Side-chain substitutions in a minibinder against an acyl-CoA transferase

The target is an acyl-CoA transferase from Sphingobium, possibly a single domain of it.

Target sequence: MSHRLQVLAAVKAVIANALPTCEIVGLTNEADRPLRISPLDTIVIRDGDPGEPAIDLSPPAYHFDHSIPVELMTLASPNVDMRERLDQRAGAIGAGIASDPFLAGLCTFIDVTALEIVDAVVPGGASQLVGQFEIIASYSTSSPLG

Starting binder sequence: NNLSSEERERLEGLRRNARRDIEKFVGFIERKKDEGGVESIIEQAKEQLANEFPELDSEELDRELDRLLAEVL

No binding measurements enter this account, and every structure and outcome in it is a computed prediction.

The first trial changes binder Leu14 to Phe, Phe25 to Tyr and Gln48 to Ala. Leu14, in the first helix, rests against target Pro59, while Phe25 and the second helix's Gln48 meet target Phe102. The combination is likely a setback, and the starting sequence remains the working design. The variant has no reliable bound structure, so its contacts are unknown. Added bulk or lost packing at either nonpolar patch could be responsible.

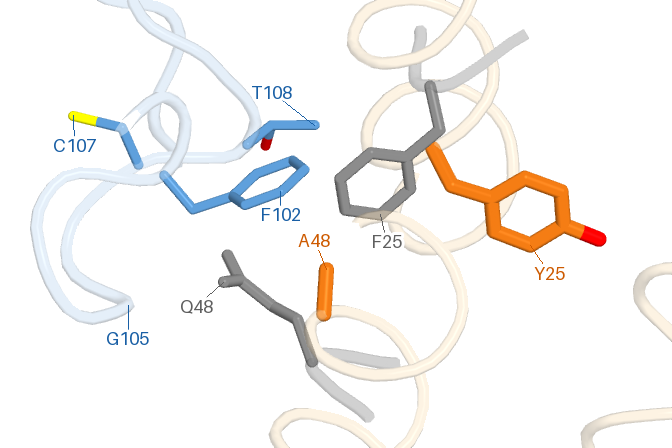
Phe25 to Tyr and Gln48 to Ala are laid onto the earlier pose near target Phe102, with old side chains gray, new ones orange and target residues blue. These views use one predicted model apiece and draw its polar contacts as dashes; the description keeps to bonds found in a majority of the models.

The second trial changes Arg20 to Ile, Lys24 to Gln and Arg31 to Tyr along the binder's first helix. The original residues form salt bridges with target Asp56, Asp65 and Asp111, respectively, and Arg20 also lies against target Ala54 and His63. When evaluated, the set is predicted to hurt binding and is discarded. Its placement is uncertain, plausibly because neutral side chains cannot balance this acidic surface.

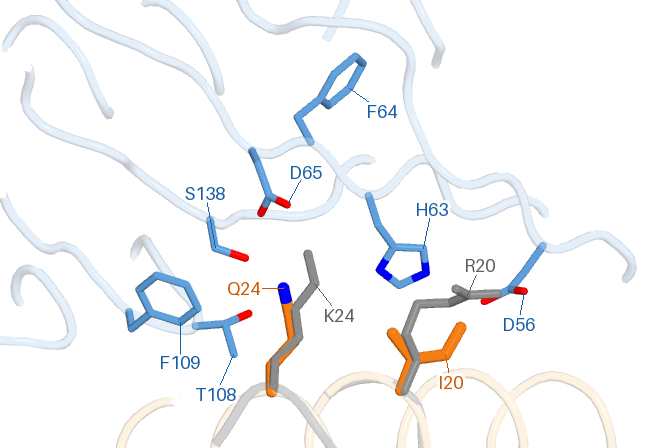
Arg20 to Ile and Lys24 to Gln are overlaid on the earlier pose beside target Asp56, His63 and Asp65.

The third trial changes only binder Lys32, which pairs with target Asp111, to Tyr. The substitution is expected to weaken binding, so lysine stays. No dependable complex emerges. Tyrosine can donate a hydrogen bond but has no positive charge, which suggests that the ion pair matters.

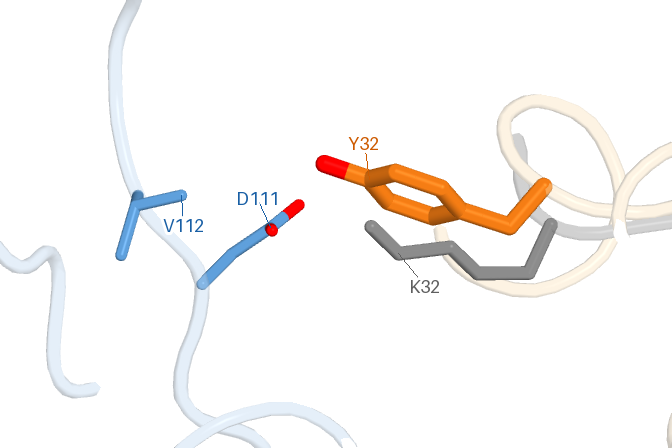
Lys32 to Tyr is laid onto the earlier pose near target Asp111.

The fourth trial examines Arg10 to Tyr, where the binder's arginine only grazes the target loop at Ser58 and Pro59. Predicted binding is essentially unaffected, and the change is not kept. The tyrosine settles against Pro59, as aromatic rings often do with proline, but this peripheral contact seems to add little.

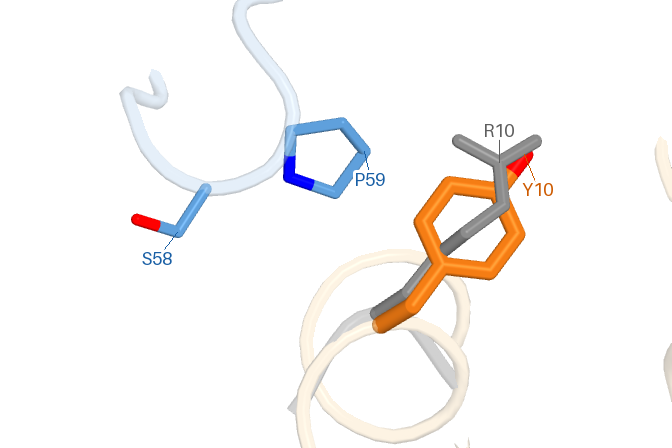
Arg10 to Tyr is shown with target Ser58 and Pro59.

The fifth trial combines Arg10 to Gln, Arg16 to Glu and Lys24 to Arg. Binder Arg10 skims that same loop, Arg16 hydrogen-bonds to the backbone of target Leu57, and Lys24 pairs with target Asp65. With these substitutions, the modelled binder appears to bind less tightly, and none is retained. The binding geometry is unresolved. Arg24 preserves a charge, whereas Glu16 replaces a hydrogen-bond donor with an acid near target Asp56, making it a plausible but unproven cause.

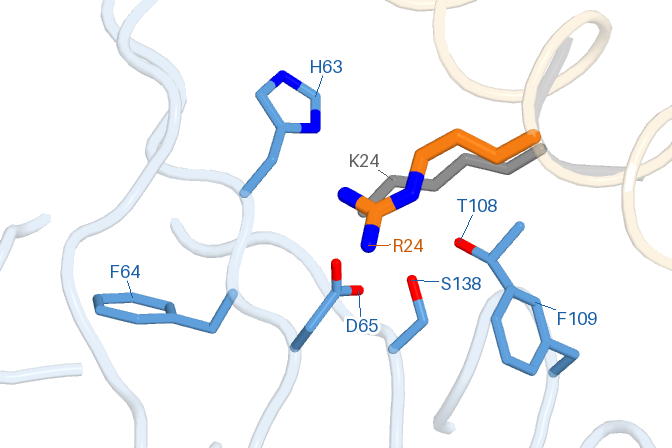
Lys24 to Arg is overlaid on the earlier pose near target His63 and Asp65.

The sixth trial changes binder Arg16 to Phe alone, at the hydrogen bond to target Leu57. This is likely a loss for binding, and it is dropped. The model cannot place the variant with confidence. Like glutamate, phenylalanine lacks both the positive charge and a side-chain donor, either of which may help here.

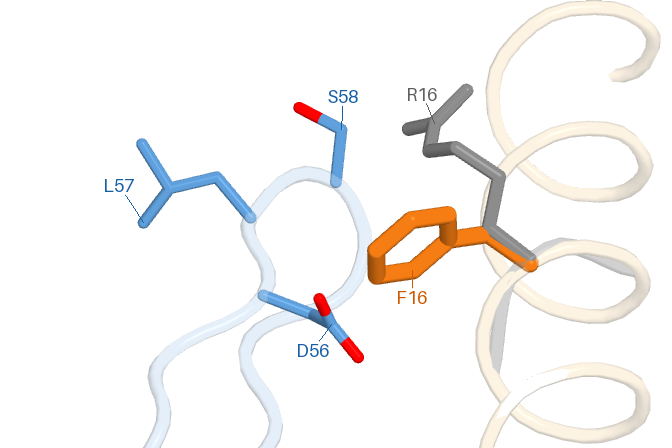
Arg16 to Phe is laid onto the earlier pose beside target Asp56 and Leu57.

The seventh trial changes Asp21 to Glu, Phe28 to Ser and Ala45 to Val. Binder Asp21 lightly touches target His63 and Thr108, Phe28 lies across target Pro101, Phe109 and Asp111, and Ala45 meets target Phe102. Evaluation predicts that the group harms binding, so it is set aside. No trustworthy arrangement is found. Serine would leave much of the ring's space empty, though the other substitutions may contribute.

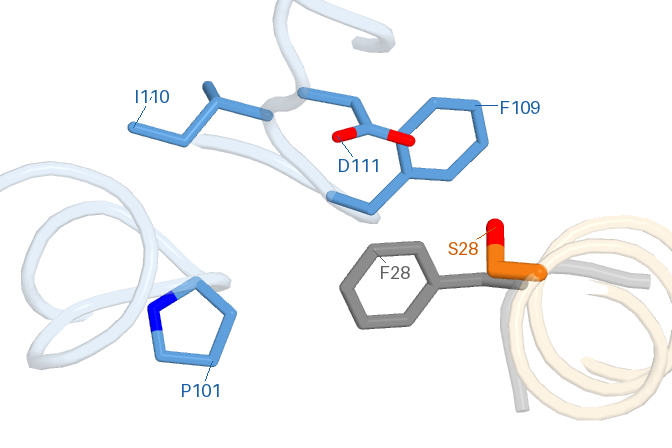
Phe28 to Ser is overlaid on the earlier pose near target Pro101, Phe109 and Asp111.

The eighth trial changes Arg16 to Trp, Phe25 to Pro and Arg31 to Met. The original binder residues contact the target's Leu57 backbone, Phe102 ring and Asp111 carboxylate, respectively. The set is expected to weaken binding and goes no further. Its contacts cannot be assigned. Positive charge is lost, and a mid-helix proline may distort the binder itself.

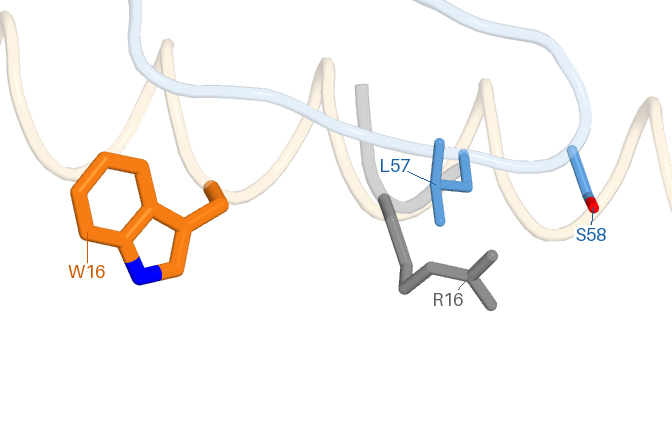
Arg16 to Trp is laid onto the earlier pose beside target Leu57 and Ser58.

The ninth trial examines binder Phe28 to Ile alone, over target Pro101, Phe109 and Asp111. Computed binding is diminished, and phenylalanine stays. The variant finds no well-defined position. Isoleucine is also hydrophobic, so the patch probably needs the reach and flat shape of the phenyl ring.

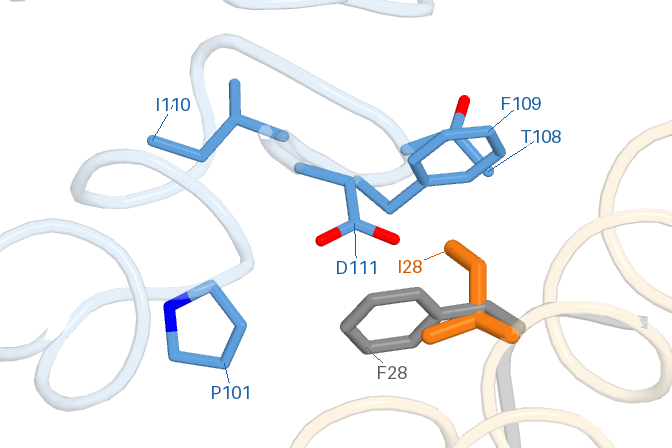
Phe28 to Ile is overlaid on the earlier pose near target Pro101, Phe109 and Asp111.

The tenth trial changes binder Asn17 to Thr, Ala45 to Gly and Ser58 to Ala. Asn17 rests on target Asp56, Ala45 rests on target Phe102, and Ser58, in the third helix, makes no lasting contact. With these changes, the modelled binder appears to bind far more tightly and becomes the working design. Thr17 hydrogen-bonds to Asp56, Gly45 only brushes Phe102, and Ala58 stays off the interface. A hydroxyl suits a carboxylate partner, and glycine may let the second helix sit closer, but the gain belongs to the group.

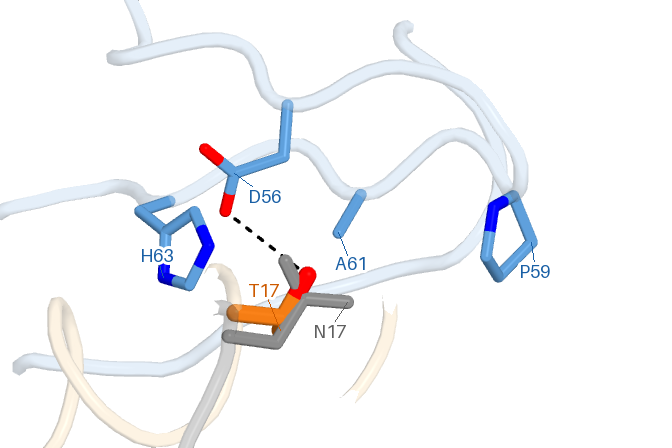
Asn17 to Thr is shown with target Asp56, Ala61 and His63.

The eleventh trial changes Lys24 to His, Gln44 to Met and Gly45 to Tyr. Binder Lys24 pairs with target Asp65, while Gln44 meets target Phe102 and Gly45 skims it. The set is likely a major setback and is not adopted. No credible complex is obtained. Histidine is shorter than lysine and mostly neutral, and tyrosine may crowd Phe102.

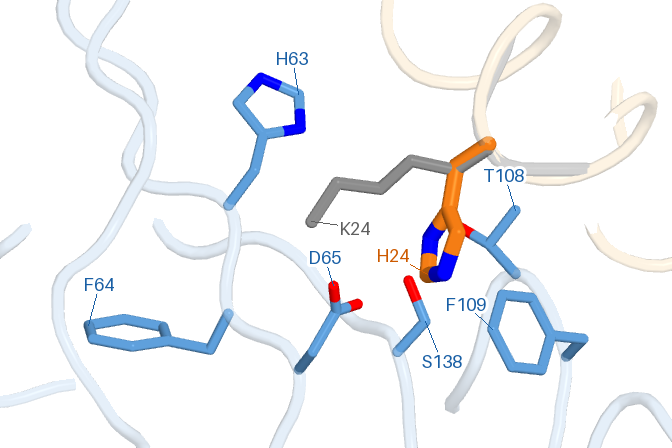
Lys24 to His is laid onto the earlier pose near target His63 and Asp65.

The twelfth trial changes binder Thr17, the hydrogen-bond partner of target Asp56, to Asp. On evaluation, this is predicted to hurt binding severely, so threonine remains. The bound structure is uncertain, but repulsion is a reasonable inference, since a carboxylate would face Asp56 where both asparagine and threonine are neutral.

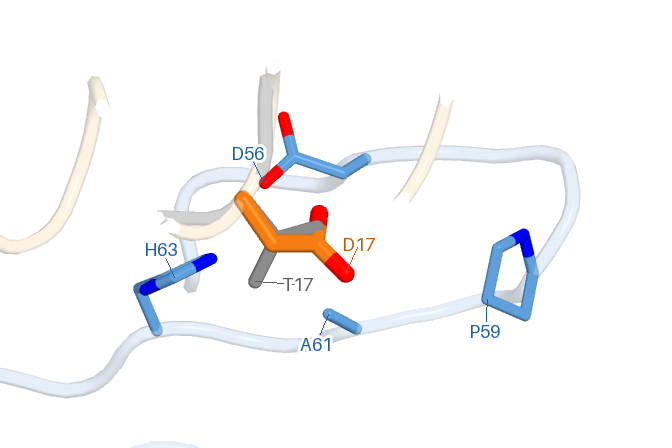
Thr17 to Asp is overlaid on the earlier pose beside target Asp56 and His63.

The thirteenth trial changes Gly13 to Arg, Phe28 to Trp and Gln48 to Arg. Binder Gly13 grazes target Ser58 and Pro59, Phe28 covers target Pro101, Phe109 and Asp111, and Gln48 meets target Phe102. The combination is expected to weaken binding and is discarded. Arg13 reaches Pro59, Trp28 covers the same patch and adds a hydrogen bond to Asp111, and Arg48 still meets Phe102. Elsewhere, binder Leu14 loses Pro59, Arg20 loses target Ala54, and Asp21 trades a hydrogen bond with target His63 for one with Thr108, against which it also packs. The larger side chains may shift the helix enough to outweigh their new contacts.

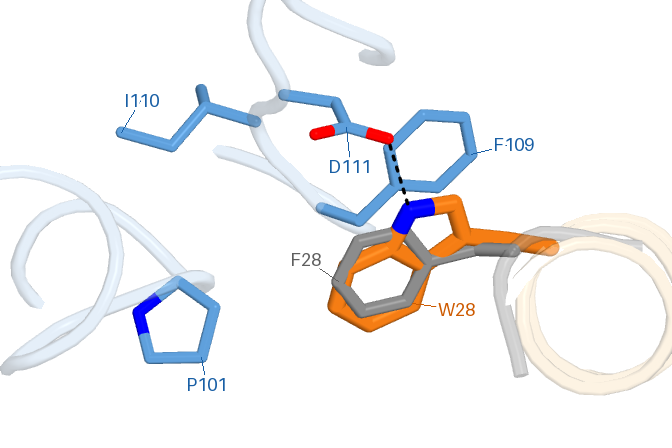
Phe28 to Trp is shown with target Pro101, Phe109 and Asp111.

The fourteenth trial examines binder Gln44 to Ala, beside target Phe102. Predicted binding is greatly diminished, and glutamine is kept. The variant cannot be positioned reliably. In this sequence, the longer side chain may help hold the second helix against the ring.

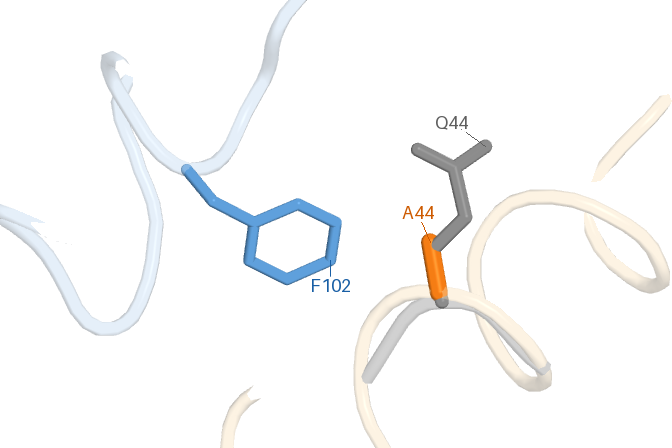
Gln44 to Ala is laid onto the earlier pose beside target Phe102.

The fifteenth trial changes Asn1 to Ser, Asp21 to Glu and Gln48 to Asn. Binder Asn1 has no persistent target contact, Asp21 hydrogen-bonds to target His63, and Gln48 lies against target Phe102. With these substitutions, the modelled binder appears to bind more tightly, and all are carried forward. Ser1 remains free and Asn48 keeps the Phe102 contact. Glu21 lies along His63 and hydrogen-bonds to target Thr108 and Ser140, presumably through its greater reach. Its own share is unknown, and it also belonged to the unfavorable seventh trial.

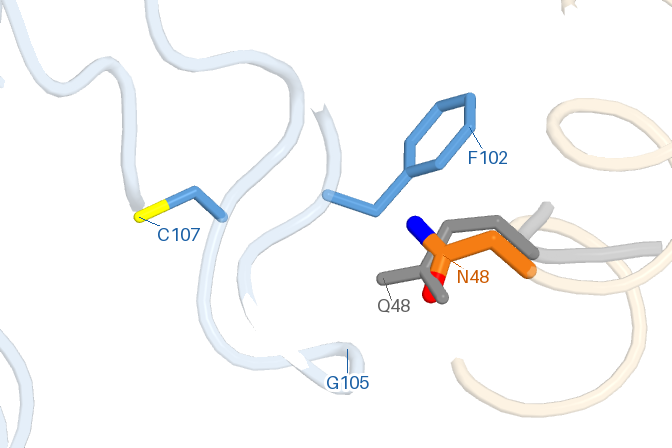
Gln48 to Asn is shown with target Phe102, Gly105 and Cys107.

The sixteenth trial applies Gln44 to Ala to this new working design, again at the binder's contact with target Phe102. It is likely an improvement and is retained. Ala44 meets the ring, binder Glu52 gains a hydrogen bond to target Ser140, and binder Ile41 eases away from target Pro101. The contacts do not fully explain the reversal from the fourteenth trial. Perhaps Glu21 or Asn48 now steadies the interface enough for the second helix to settle differently.

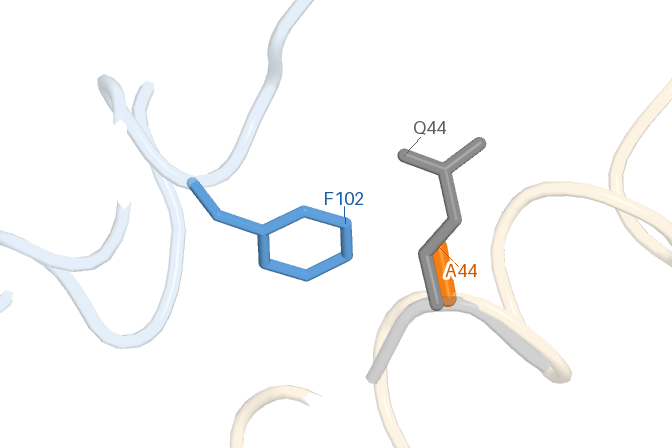
Gln44 to Ala is shown with target Phe102.

The seventeenth trial changes Arg10 to Tyr, Ile41 to Leu and Glu52 to Leu. Binder Arg10 now rests on target Pro59, Ile41 skims target Pro101 and Phe102, and Glu52 bonds to target Ser140. Evaluation predicts that the set neither helps nor hurts binding, and it is not kept. Tyr10 holds Pro59 and Leu41 fits against Pro101 and Phe102, but Leu52 only grazes target Gly105 and Thr108. Binder Glu21 gains a hydrogen bond to target His63 and Arg31 regains its salt bridge to target Asp111, while Phe28 loses Pro101. These exchanges may simply cancel.

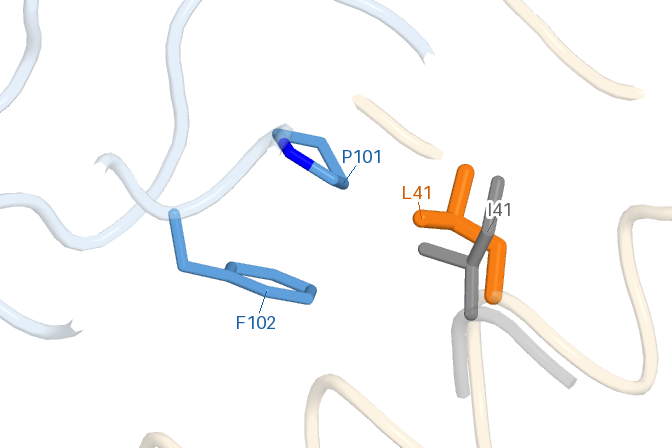
Ile41 to Leu is shown with target Pro101 and Phe102.

The eighteenth trial changes binder Ser5 to Pro, Glu52 to Leu and Glu60 to Asp. Only Glu52 has a steady target contact, its hydrogen bond to Ser140. The set is expected to leave binding about as it is, and the working design stands. Pro5 and Asp60 stay clear of the target, Leu52 again brushes target Gly105 and Thr108, and binder Glu21 again bonds to target His63. The Glu52 hydrogen bond therefore seems replaceable.

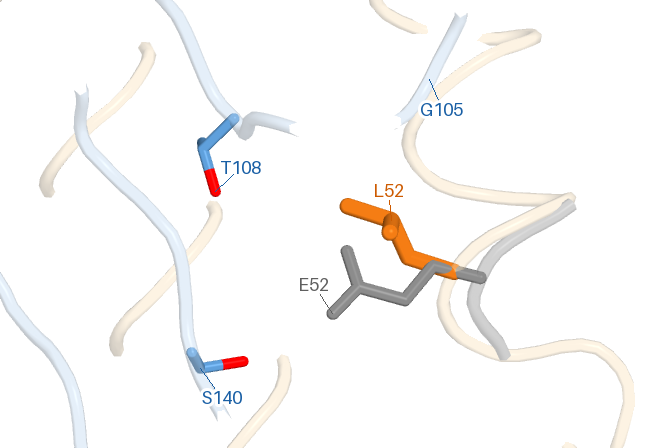
Glu52 to Leu is shown with target Gly105, Thr108 and Ser140.

The best design is the one from the sixteenth trial, carrying Asn1 to Ser, Asn17 to Thr, Asp21 to Glu, Gln44 to Ala, Ala45 to Gly, Gln48 to Asn and Ser58 to Ala. It is predicted to bind far better than the starting design, with a confidently modelled interface.

Final binder sequence: SNLSSEERERLEGLRRTARREIEKFVGFIERKKDEGGVESIIEAGKENLANEFPELDAEELDRELDRLLAEVL

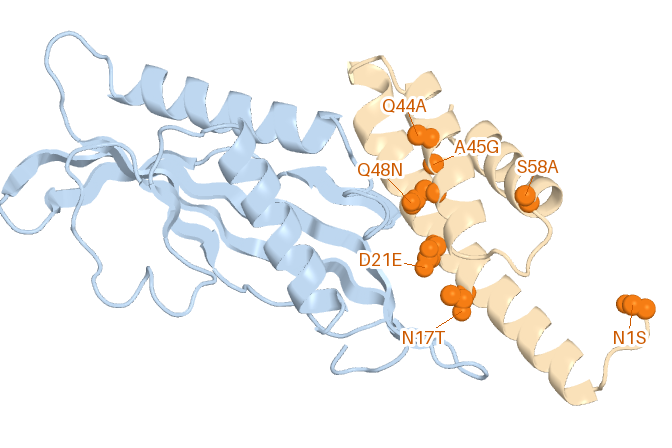
The whole final complex is shown with the target pale blue, the binder pale orange and side chains that differ from the start as orange spheres.

The predictions favor a first helix that answers the target's acids, with binder Thr17 donating a hydrogen bond to Asp56 and binder Arg20, Lys24 and Lys32 pairing with Asp56, Asp65 and Asp111. Binder Glu21 spans target His63, Thr108 and Ser140. Nonpolar contact comes from binder Leu14 on target Pro59, Phe25 on target Phe102, and the phenyl ring of Phe28 over target Pro101 and Phe109. On the second helix, the predictions favor compact residues around Phe102: Gly45, Asn48, which also bonds to the backbone of target Cys107, and Ala44, which is favored only once the fifteenth trial's substitutions are present. Several of these preferences rest on grouped changes.

Binder positions 10 and 52 appear tolerant. The predictions disfavor an acid at position 17, tyrosine in place of Lys32, isoleucine in place of Phe28, and phenylalanine in place of Arg16, although that arginine's backbone hydrogen bond is not among the final contacts. They also caution against adding bulk merely to gain contacts, which may cost others along the helix.